Biochemist: The target is a streptococcal conserved domain protein, or possibly one domain of it: MLTKISLYKTPTLSKKETVQQLEFSEKSLAVTKGENVRFTVKRRESNSPLEAKISIQPGTGVHGVVYRDEIQVLVFQVGEIEKRLTIPTLYFLGDKSLDFYLNLTVDGQLVDQLQVQVS

The starting binder is an antibody Fv: VH: QVQLVESGPEMRKPGESLKISCKTSGYNFNFTSIAWVRQLPGKGLQWMGIISPFDGEARYHPSVQGHVTMSTDSSLTTAYLQWSSLKASDTGIYYCARSLGHENFAGPLGSWGQGTLVTVSS VL: DIQLTQSPDSLAVSLGERATINCKSSQSLLNSEYLLDSLAWYQHKSGQPPKLLFFWATKRDSGVSDRFSGSGSGTDFTLTIDNLQAEDVALYYCQHNFNSPSNFGQGTKLEIK

This is the structural model for those sequences.
Amino acid sequence: MLTKISLYKTPTLSKKETVQQLEFSEKSLAVTKGENVRFTVKRRESNSPLEAKISIQPGTGVHGVVYRDEIQVLVFQVGEIEKRLTIPTLYFLGDKSLDFYLNLTVDGQLVDQLQVQVS
Amino acid sequence: QVQLVESGPEMRKPGESLKISCKTSGYNFNFTSIAWVRQLPGKGLQWMGIISPFDGEARYHPSVQGHVTMSTDSSLTTAYLQWSSLKASDTGIYYCARSLGHENFAGPLGSWGQGTLVTVSS
Amino acid sequence: DIQLTQSPDSLAVSLGERATINCKSSQSLLNSEYLLDSLAWYQHKSGQPPKLLFFWATKRDSGVSDRFSGSGSGTDFTLTIDNLQAEDVALYYCQHNFNSPSNFGQGTKLEIK
């Protein structure tokens, strides 16, 4: 439903793309409903520690239908260049595809986004 | 830890203005909406409205439309509820709550502030 | 606007027994996209903020005792509390999440008999 999407429109990406070159390794993933999304966050610059957060943004799928809301805090140590993470998905009725987004933020600013398609 | 911390109790006279706040932490403020829910004396919970910090869009219950204003400040991760002219009938407890976003401008309320007591009397 | 009517307005139930609270909506709350009913339940104890118990009518929120269950569909919904404990004394509310305004029911007061 487009109206739901308008409430949760993807924010304009800031120039935070240069924050130690922090990003998801993928820009989109497909996963079977009820199975975990497995994904990687990486950076090229590792000379200092970095704290980031991953939060969930609804798409055509919403809380309690395709995911349960959660926030993950990532702390990169000096020298650490990647983290491998998982987000569970929920089973839902119907032969359809639903999506949601993982938002990667540093200091409250959006750095990158990963689309998750669930079917 | 998701936290919503509301401003302290307020006492006012009819006709005065008031702005109460709801400071949030532990989640991404811009990506979820904040609802306001009140409880008037001897009454149950009343949904007052909801506001999205992302674009400032709000929806009000008809009974408070034009009487209250909701706003947010993303830099302070804070939501606000304000009256330009209070009535004695506004006396009650006002909660802010984080919406889990099931529908556009509607959703279950997963985390709540502690409530702000507003007393309006001559 | 969608109205929710709870019944009873109040009830008293003995410790260890079952409490049943009903919520009736003026129209169907079925979300046709997800095939789930847009209804939530809350517990409101004196001196505390409300606590979410269920969403999508039947899905228990994290940390809610398995003595509680949510059921129903369409326009008729039920909150059931088995093996009632003293800490369950509270006001209970249903809320629809179908559209704006996202109204609450009038509340049901639960007491120990």
């Amino acid at each position: 439903m487009l109206t739901k999407i308008s409430l949760y429109k993807t924010p304009t990406l800031s120039k935070k793309e240069t924050v130690q070159q922090l990003e998801f390794s993928e820009k989109s993933l497909a996963v079977t409903k009820g199975e975990n999304v497995r994904f990687t966050v990486k950076r090229r610059e590792s000379n200092s520690p970095l704290e980031a957060k991953i939060s969930i943004q609804p798409g055509t799928g919403v809380h309690g239908v395709v995911y349960r809301d959660e926030i993950q805090v990532l702390v990169f140590q000096v020298g650490e260049i990647e983290k491998r993470l998982t987000i569970p998905t929920l089973y839902f009725l119907g032969d359809k595809s639903l999506d949601f987004y993982l938002n990667l933020t540093v200091d409250g600013q959006l750095v990158d986004q990963l689309q998750v398609q669930v079917s | 830890q998701v936290q919503l911390v509301e401003s302290g109790p307020e006492m006012r006279k009819p006709g005065e203005s008031l702005k109460i706040s709801c400071k949030t932490s532990g989640y991404n403020f811009n990506f979820t909406s904040i609802a306001w829910v009140r409880q008037l004396p001897g009454k149950g919970l009343q949904w007052m409205g909801i506001i999205s910090p992302f674009d400032g869009e709000a929806r009000y219950h008809p009974s408070v439309q034009g009487h209250v204003t909701m706003s947010t400040d993303s830099s302070l991760t804070t939501a606000y509820l304000q009256w330009s002219s209070l009535k004695a009938s506004d006396t009650g407890i006002y909660y802010c709550a984080r919406s889990l976003g099931h529908e556009n401008f509607a959703g279950p309320l997963g985390s709540w502030g502690q409530g702000t007591l507003v007393t309006v009397s001559s | 606007d969608i109205q929710l009517t709870q019944s009873p307005d109040s009830l008293a139930v003995s410790l260890g027994e079952r409490a049943t609270i009903n919520c009736k909506s003026s129209q169907s709350l079925l979300n046709s996209e997800y095939l789930l009913d847009s209804l939530a339940w809350y517990q409101h104890k004196s001196g505390q903020p409300p606590k979410l118990l269920f969403f999508w009518a039947t899905k228990r929120d994290s940390g809610v005792s398995d003595r509680f269950s949510g059921s129903g569909s369409g326009t008729d919904f039920t909150l059931t509390i088995d093996n009632l404990q003293a800490e369950d004394v509270a006001l209970y509310y249903c809320q629809h999440n179908f559209n704006s305004p996202s109204n609450f029911g009038q509340g049901t007061k639960l007491e120990i008999k």

How does it sit?

Structural biologist: All structures and effects here come from comparing computer predictions, not from measurement. Numbering is sequential along each chain, and residues without a VH or VL label are the target's.

VL Y34, F55 and W56 gather around the target's loop from T60 to V65, with VH L100 and H102 against H63. VH R98 forms a salt bridge with D69, and VL R60 hydrogen-bonds to R68. VH F31, F54 and N104 and VL E33 reach the target's N-terminal stretch.

Biochemist: Does VL F55Y with VL R60T impair binding?

Structural biologist: Yes, predicted binding is impaired. At framework position VL 55, tyrosine keeps phenylalanine's packing on H63 and G64 and adds a hydrogen bond to R68. But VL R60, in CDR-L2, bonded to R68 through its own backbone, and threonine only grazes that residue. The new bond may not repay the lost one.

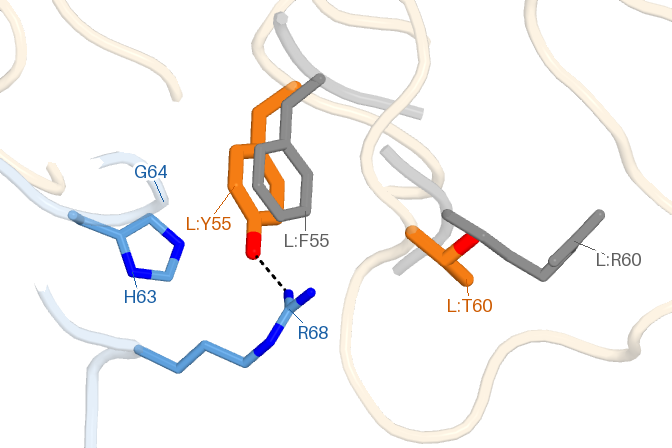
VL F55Y and R60T beside target H63, G64 and R68, with old side chains gray, new ones orange and target residues blue. The close-ups each come from a single predicted structure, whose polar contacts are dashed; some don't hold up in repeat predictions, and the text doesn't count them.

Biochemist: Does binding get worse or better with VL F55H and W56F?

Structural biologist: Much worse, most likely, and the variant has no reliable placement. In the parent, both rings lie against the loop, and VL W56, in CDR-L2, hydrogen-bonds to the H63 backbone. Phenylalanine lacks tryptophan's ring NH, and histidine is more polar than the ring it replaces. Either change could matter.

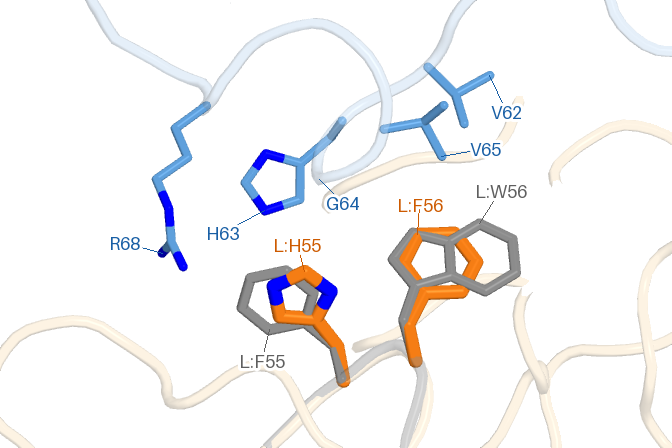
VL W56F and F55H, laid onto the parent's pose, near target V62 to V65 and R68.

Biochemist: Following VH N104T and VL Y34L, how does the binder compare with the parent?

Structural biologist: It is predicted to bind far worse, with no trustworthy pose. VH N104, in CDR-H3, rested on T3 and K4. VL Y34, in CDR-L1, hydrogen-bonded to K4 and the T60 backbone while covering V62, V65 and L98. Leucine offers neither ring nor hydroxyl, a plausible cause, though the substitutions are not separated.

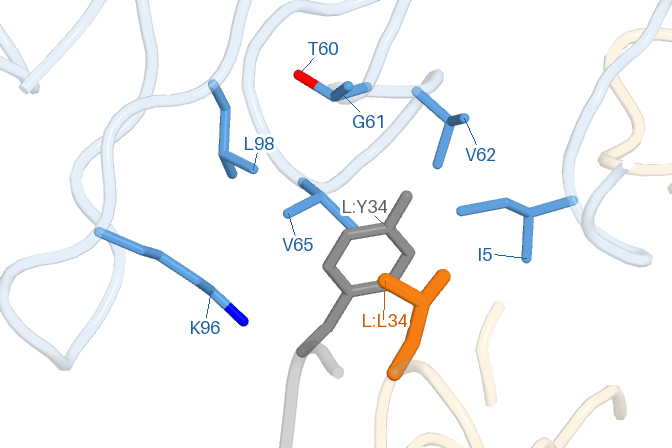
VL Y34L near target T60, V62, V65 and L98.

Biochemist: Do VH S52N and VL F55L weaken binding?

Structural biologist: Yes, it is expected to weaken. VH 52, in CDR-H2, has no lasting contact either way. Leucine at VL 55 keeps H63 but loses G64, perhaps because a flat ring lies better against glycine. Elsewhere, VH H102 gains V62 and VH N104 leaves T3.

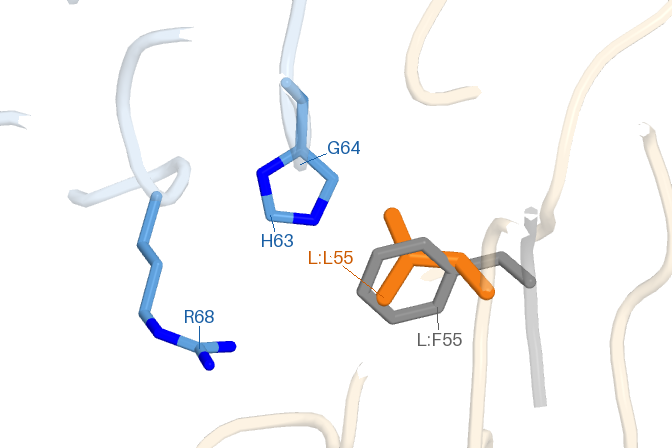
VL F55L beside target H63, G64 and R68.

Biochemist: Is the variant with VH H102L, VH N104I and VL R60K a worse or better binder?

Structural biologist: Far worse, most likely, and its position on the target is uncertain. VH H102, in CDR-H3, lay against H63 and hydrogen-bonded to its backbone, which a leucine side chain cannot do. The other substitutions alter residues touching T3, K4 and R68, so the cause stays open.

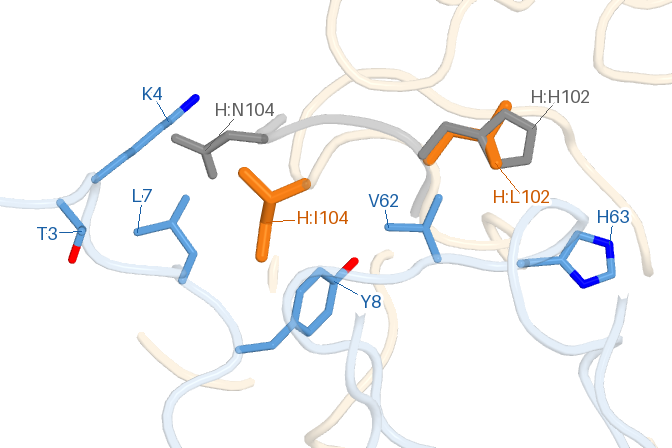
VH H102L and N104I near target T3, K4, V62 and H63.

Biochemist: After VH F54Y, VH R98Y and VL Y34I, how does it compare?

Structural biologist: Predicted binding is far below the parent's, with no dependable pose. VH F54, in CDR-H2, covered K9, T10 and P11. VH R98Y, in CDR-H3, removes the charge that paired with D69, and VL Y34I removes the ring and hydroxyl facing the loop. These losses may add up.

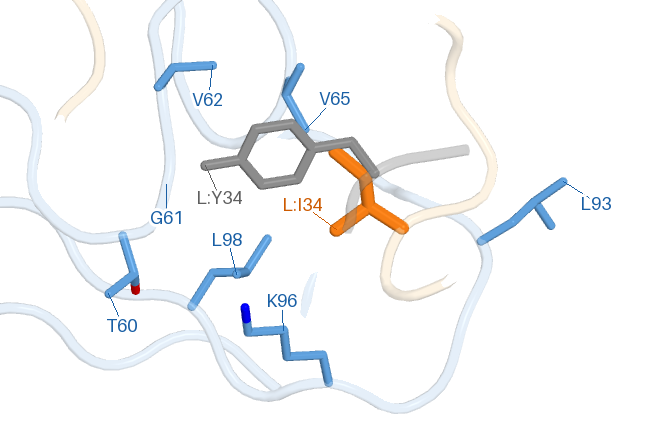
VL Y34I near target T60, V62, V65 and L98.

Biochemist: Do VH Y27Q, F31E and E103G impair binding?

Structural biologist: No, they improve predicted binding, and this variant becomes the parent. The pose shifts. In CDR-H1, VH F31 packed on P11 and the target's N103, whereas glutamate hydrogen-bonds to that asparagine, suggesting that a polar partner suits it. VH 27 only brushes I71 before, and D69 and I71 after. In CDR-H3, VH E103G gives up a faint contact with K4. No substitution can take the credit alone.

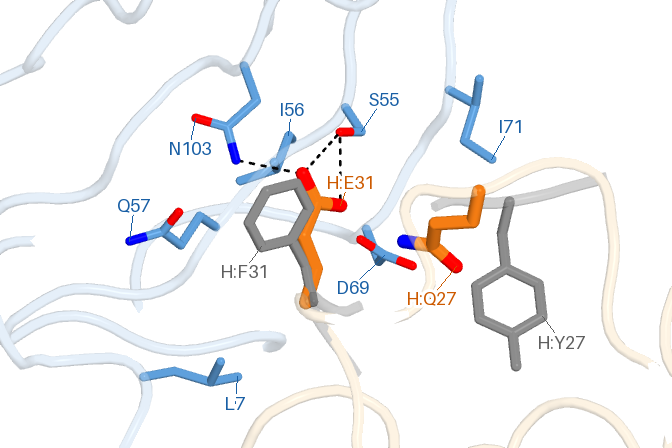
VH F31E and Y27Q near target S55, Q57, D69, I71 and N103.

Biochemist: Does binding get worse or better with VH G26M and H102Y?

Structural biologist: Worse, most likely. Methionine at VH 26, in CDR-H1, loses glycine's faint contact with I71. VH H102 lies against V62 in this parent, as does tyrosine in the variant. The pose moves and VH Q27 gains K53, but these contacts do not explain the decline.

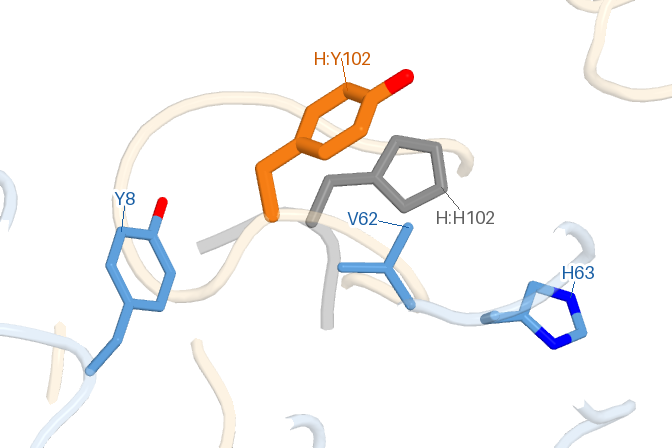
VH H102Y beside target Y8, V62 and H63.

Biochemist: Following VH N104T and VL Y34L on this parent, how does binding compare?

Structural biologist: It is predicted to be far worse, with no credible placement. Here VH N104 only skims T3 and I5, while VL Y34 still holds the T60 backbone, V62, V65 and L98. That makes losing the tyrosine the likelier cause, without proving it.

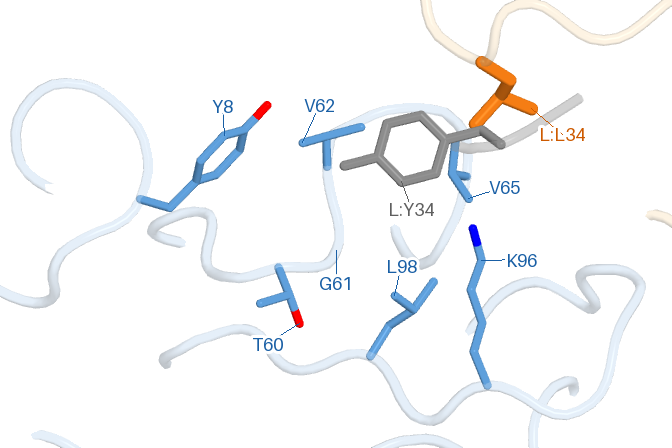
VL Y34L near target Y8, T60, V62, V65 and L98.

Biochemist: Do VH S52G, R98N and G101P harm binding?

Structural biologist: Yes, modelled binding falls. VH 52 still has no stable contact. Proline at VH 101, in CDR-H3, packs on P58 and V62, where glycine only grazed P58. But the short, neutral asparagine at VH 98 loses the D69 salt bridge. As the pose shifts, VH E31 loses its bond to the target's N103, and VH L100 leaves H63 and D69. The losses apparently outweigh the new packing.

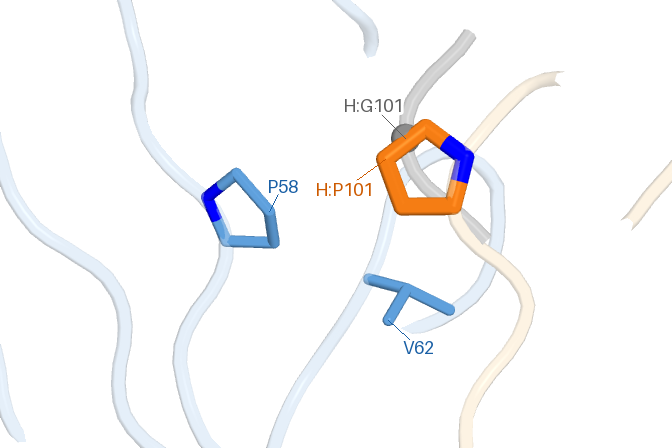
VH G101P beside target P58 and V62.

Biochemist: Is binding worse or better with VH T32R and S52R?

Structural biologist: Probably worse. Neither original residue has a lasting contact. Arginine at VH 32, in CDR-H1, hydrogen-bonds to the I56 backbone, lies on P58 and pairs with D69, while arginine at VH 52 only brushes L7. However, the pose shifts and VH R98 loses D69, so the new salt bridge may merely displace the old one.

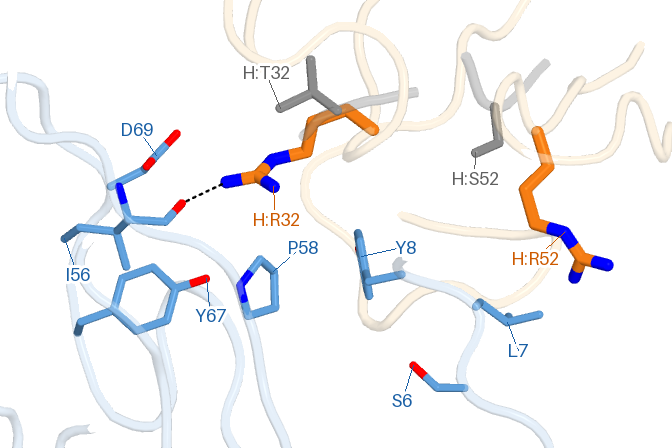
VH T32R and S52R near target L7, I56, P58 and D69.

Biochemist: With VH F54V and G103W, how does it compare with the parent?

Structural biologist: It is predicted to bind better, and becomes the new parent. VH F54 only grazed S6 and K9, and valine makes no lasting contact. At VH 103, where glycine had none, tryptophan packs on L7 and K9 and hydrogen-bonds to the L7 backbone. VH N104 also gains L7, and VH D55 and E57, in CDR-H2, form salt bridges with K9. The broad ring plausibly suits the hydrocarbon parts of L7 and K9, and valine may make room for the acids, but their contributions are not separated.

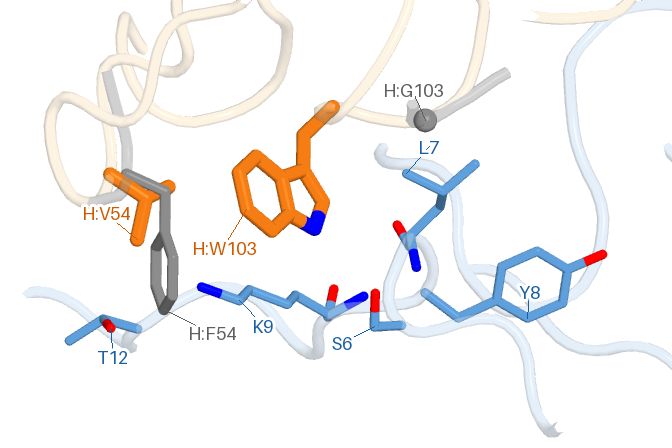
VH G103W and F54V, with the old binder laid onto the new pose, near target S6, L7, Y8 and K9.

Biochemist: Do VH V54I and VL D61L impair binding?

Structural biologist: Yes, severely, according to the prediction. Neither side chain at VH 54 holds the target, and VL D61, in CDR-L2, only skimmed R68. Yet the pose shifts, VH R98 loses D69, and VL K59 loses its hydrogen bond to the G64 backbone. Removing an acid near R68 may contribute, but the local contacts hardly explain so large a drop.

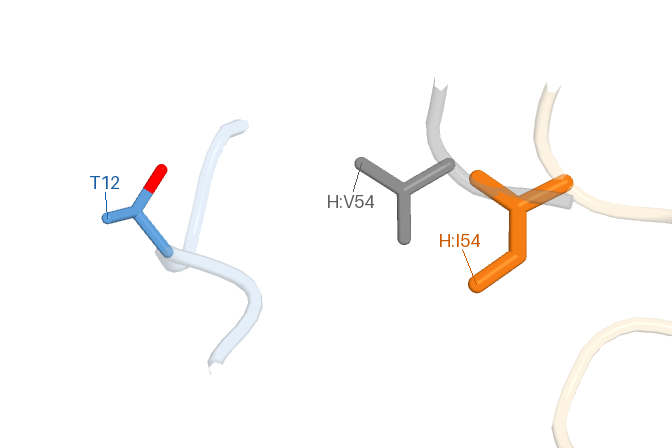
VH V54I near target T12.

Biochemist: Does binding get worse or better with VL Y34F and L35V?

Structural biologist: Worse, most likely. Phenylalanine still covers V62, V65 and L98, but without the hydroxyl it loses the bond to the T60 backbone. Its CDR-L1 neighbour, VL L35, reached L93, which the shorter valine does not. VH W103 and N104 also lose their packing on L7, and VL K59 its bond to G64.

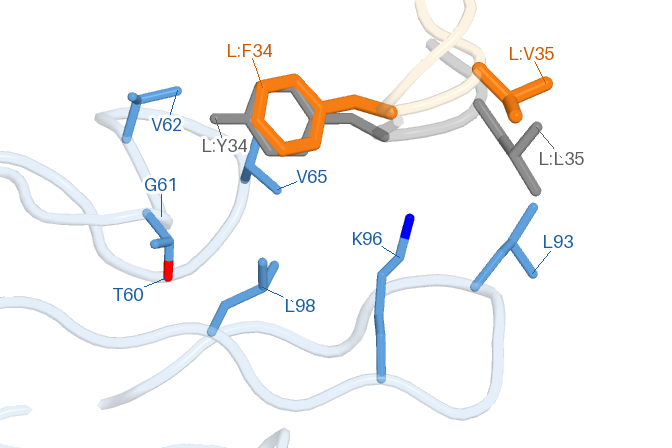
VL Y34F and L35V near target T60, V62, V65, L93 and L98.

Biochemist: Following VH G26Y, VH R59L and VL Y34F, how does the binder compare?

Structural biologist: It is expected to bind worse than the parent. VH 26 loses faint contacts with K53 and I71, and VH 59, in CDR-H2, has no stable contact either way. VL F34 again keeps its packing but lacks the T60 bond. The VH packing on L7 goes again, as does a bond from VH E31 to S55. The repetition suggests that the hydroxyl helps seat the binder, though VL Y34F never appears alone.

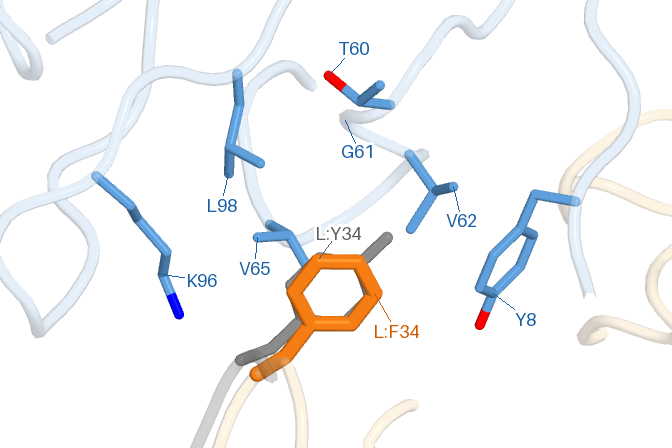
VL Y34F near target T60, V62, V65 and L98.

Biochemist: Do VH R59W and VL Y34T weaken binding?

Structural biologist: Yes, predicted binding is greatly weakened, and no reliable pose emerges. VH R59 had no lasting contact to lose. Threonine at VL 34 has a hydroxyl, but is probably too short to reach T60 or cover V62, V65 and L98 as tyrosine did.

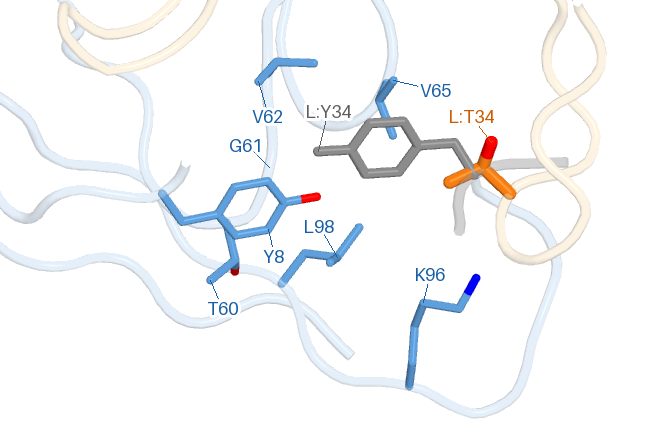
VL Y34T, laid onto the parent's pose, near target T60, V62, V65 and L98.

Biochemist: Which design comes out best?

Structural biologist: The parent from the VH F54V and G103W step. It differs from the start by VH Y27Q, F31E, F54V and E103W, and is predicted to bind far better, with moderate confidence in its interface.

Its sequence is: VH: QVQLVESGPEMRKPGESLKISCKTSGQNFNETSIAWVRQLPGKGLQWMGIISPVDGEARYHPSVQGHVTMSTDSSLTTAYLQWSSLKASDTGIYYCARSLGHWNFAGPLGSWGQGTLVTVSS VL: DIQLTQSPDSLAVSLGERATINCKSSQSLLNSEYLLDSLAWYQHKSGQPPKLLFFWATKRDSGVSDRFSGSGSGTDFTLTIDNLQAEDVALYYCQHNFNSPSNFGQGTKLEIK

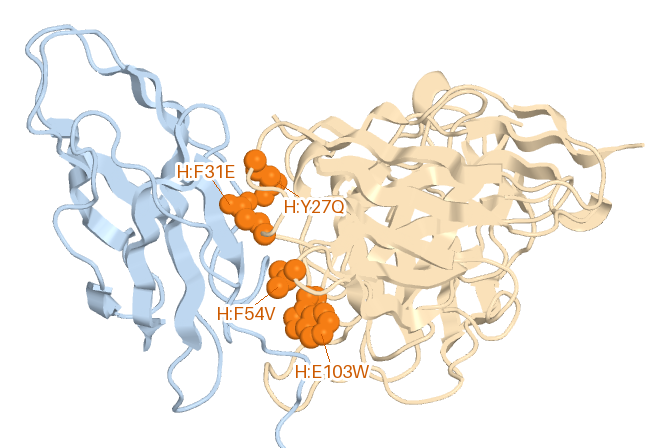
The whole final complex, with the target pale blue, the binder pale orange and side chains that differ from the start as orange spheres.

Biochemist: What does this target want from a binder?

Structural biologist: The predictions favor aromatic rings around the T60 to V65 loop, with hydrogen bonds to its backbone. That means tyrosine at VL 34, phenylalanine at VL 55 and tryptophan at VL 56, supported by VL K59 on G64, VH L100 on H63 and VL L35 on L93. They also favor arginine at VH 98 for D69, keeping VL R60 beside R68, and glutamate at VH 31 for the target's S55 and N103. Along the N-terminal stretch, they favor tryptophan at VH 103 and asparagine at VH 104 against L7, with acids at VH 55 and 57 for K9.

They argue against replacing VL Y34, especially with a non-aromatic residue, shrinking the rings at VL 55 and 56, or gaining contacts at the expense of the VH R98 salt bridge. Since every step combines substitutions, these preferences remain inferences.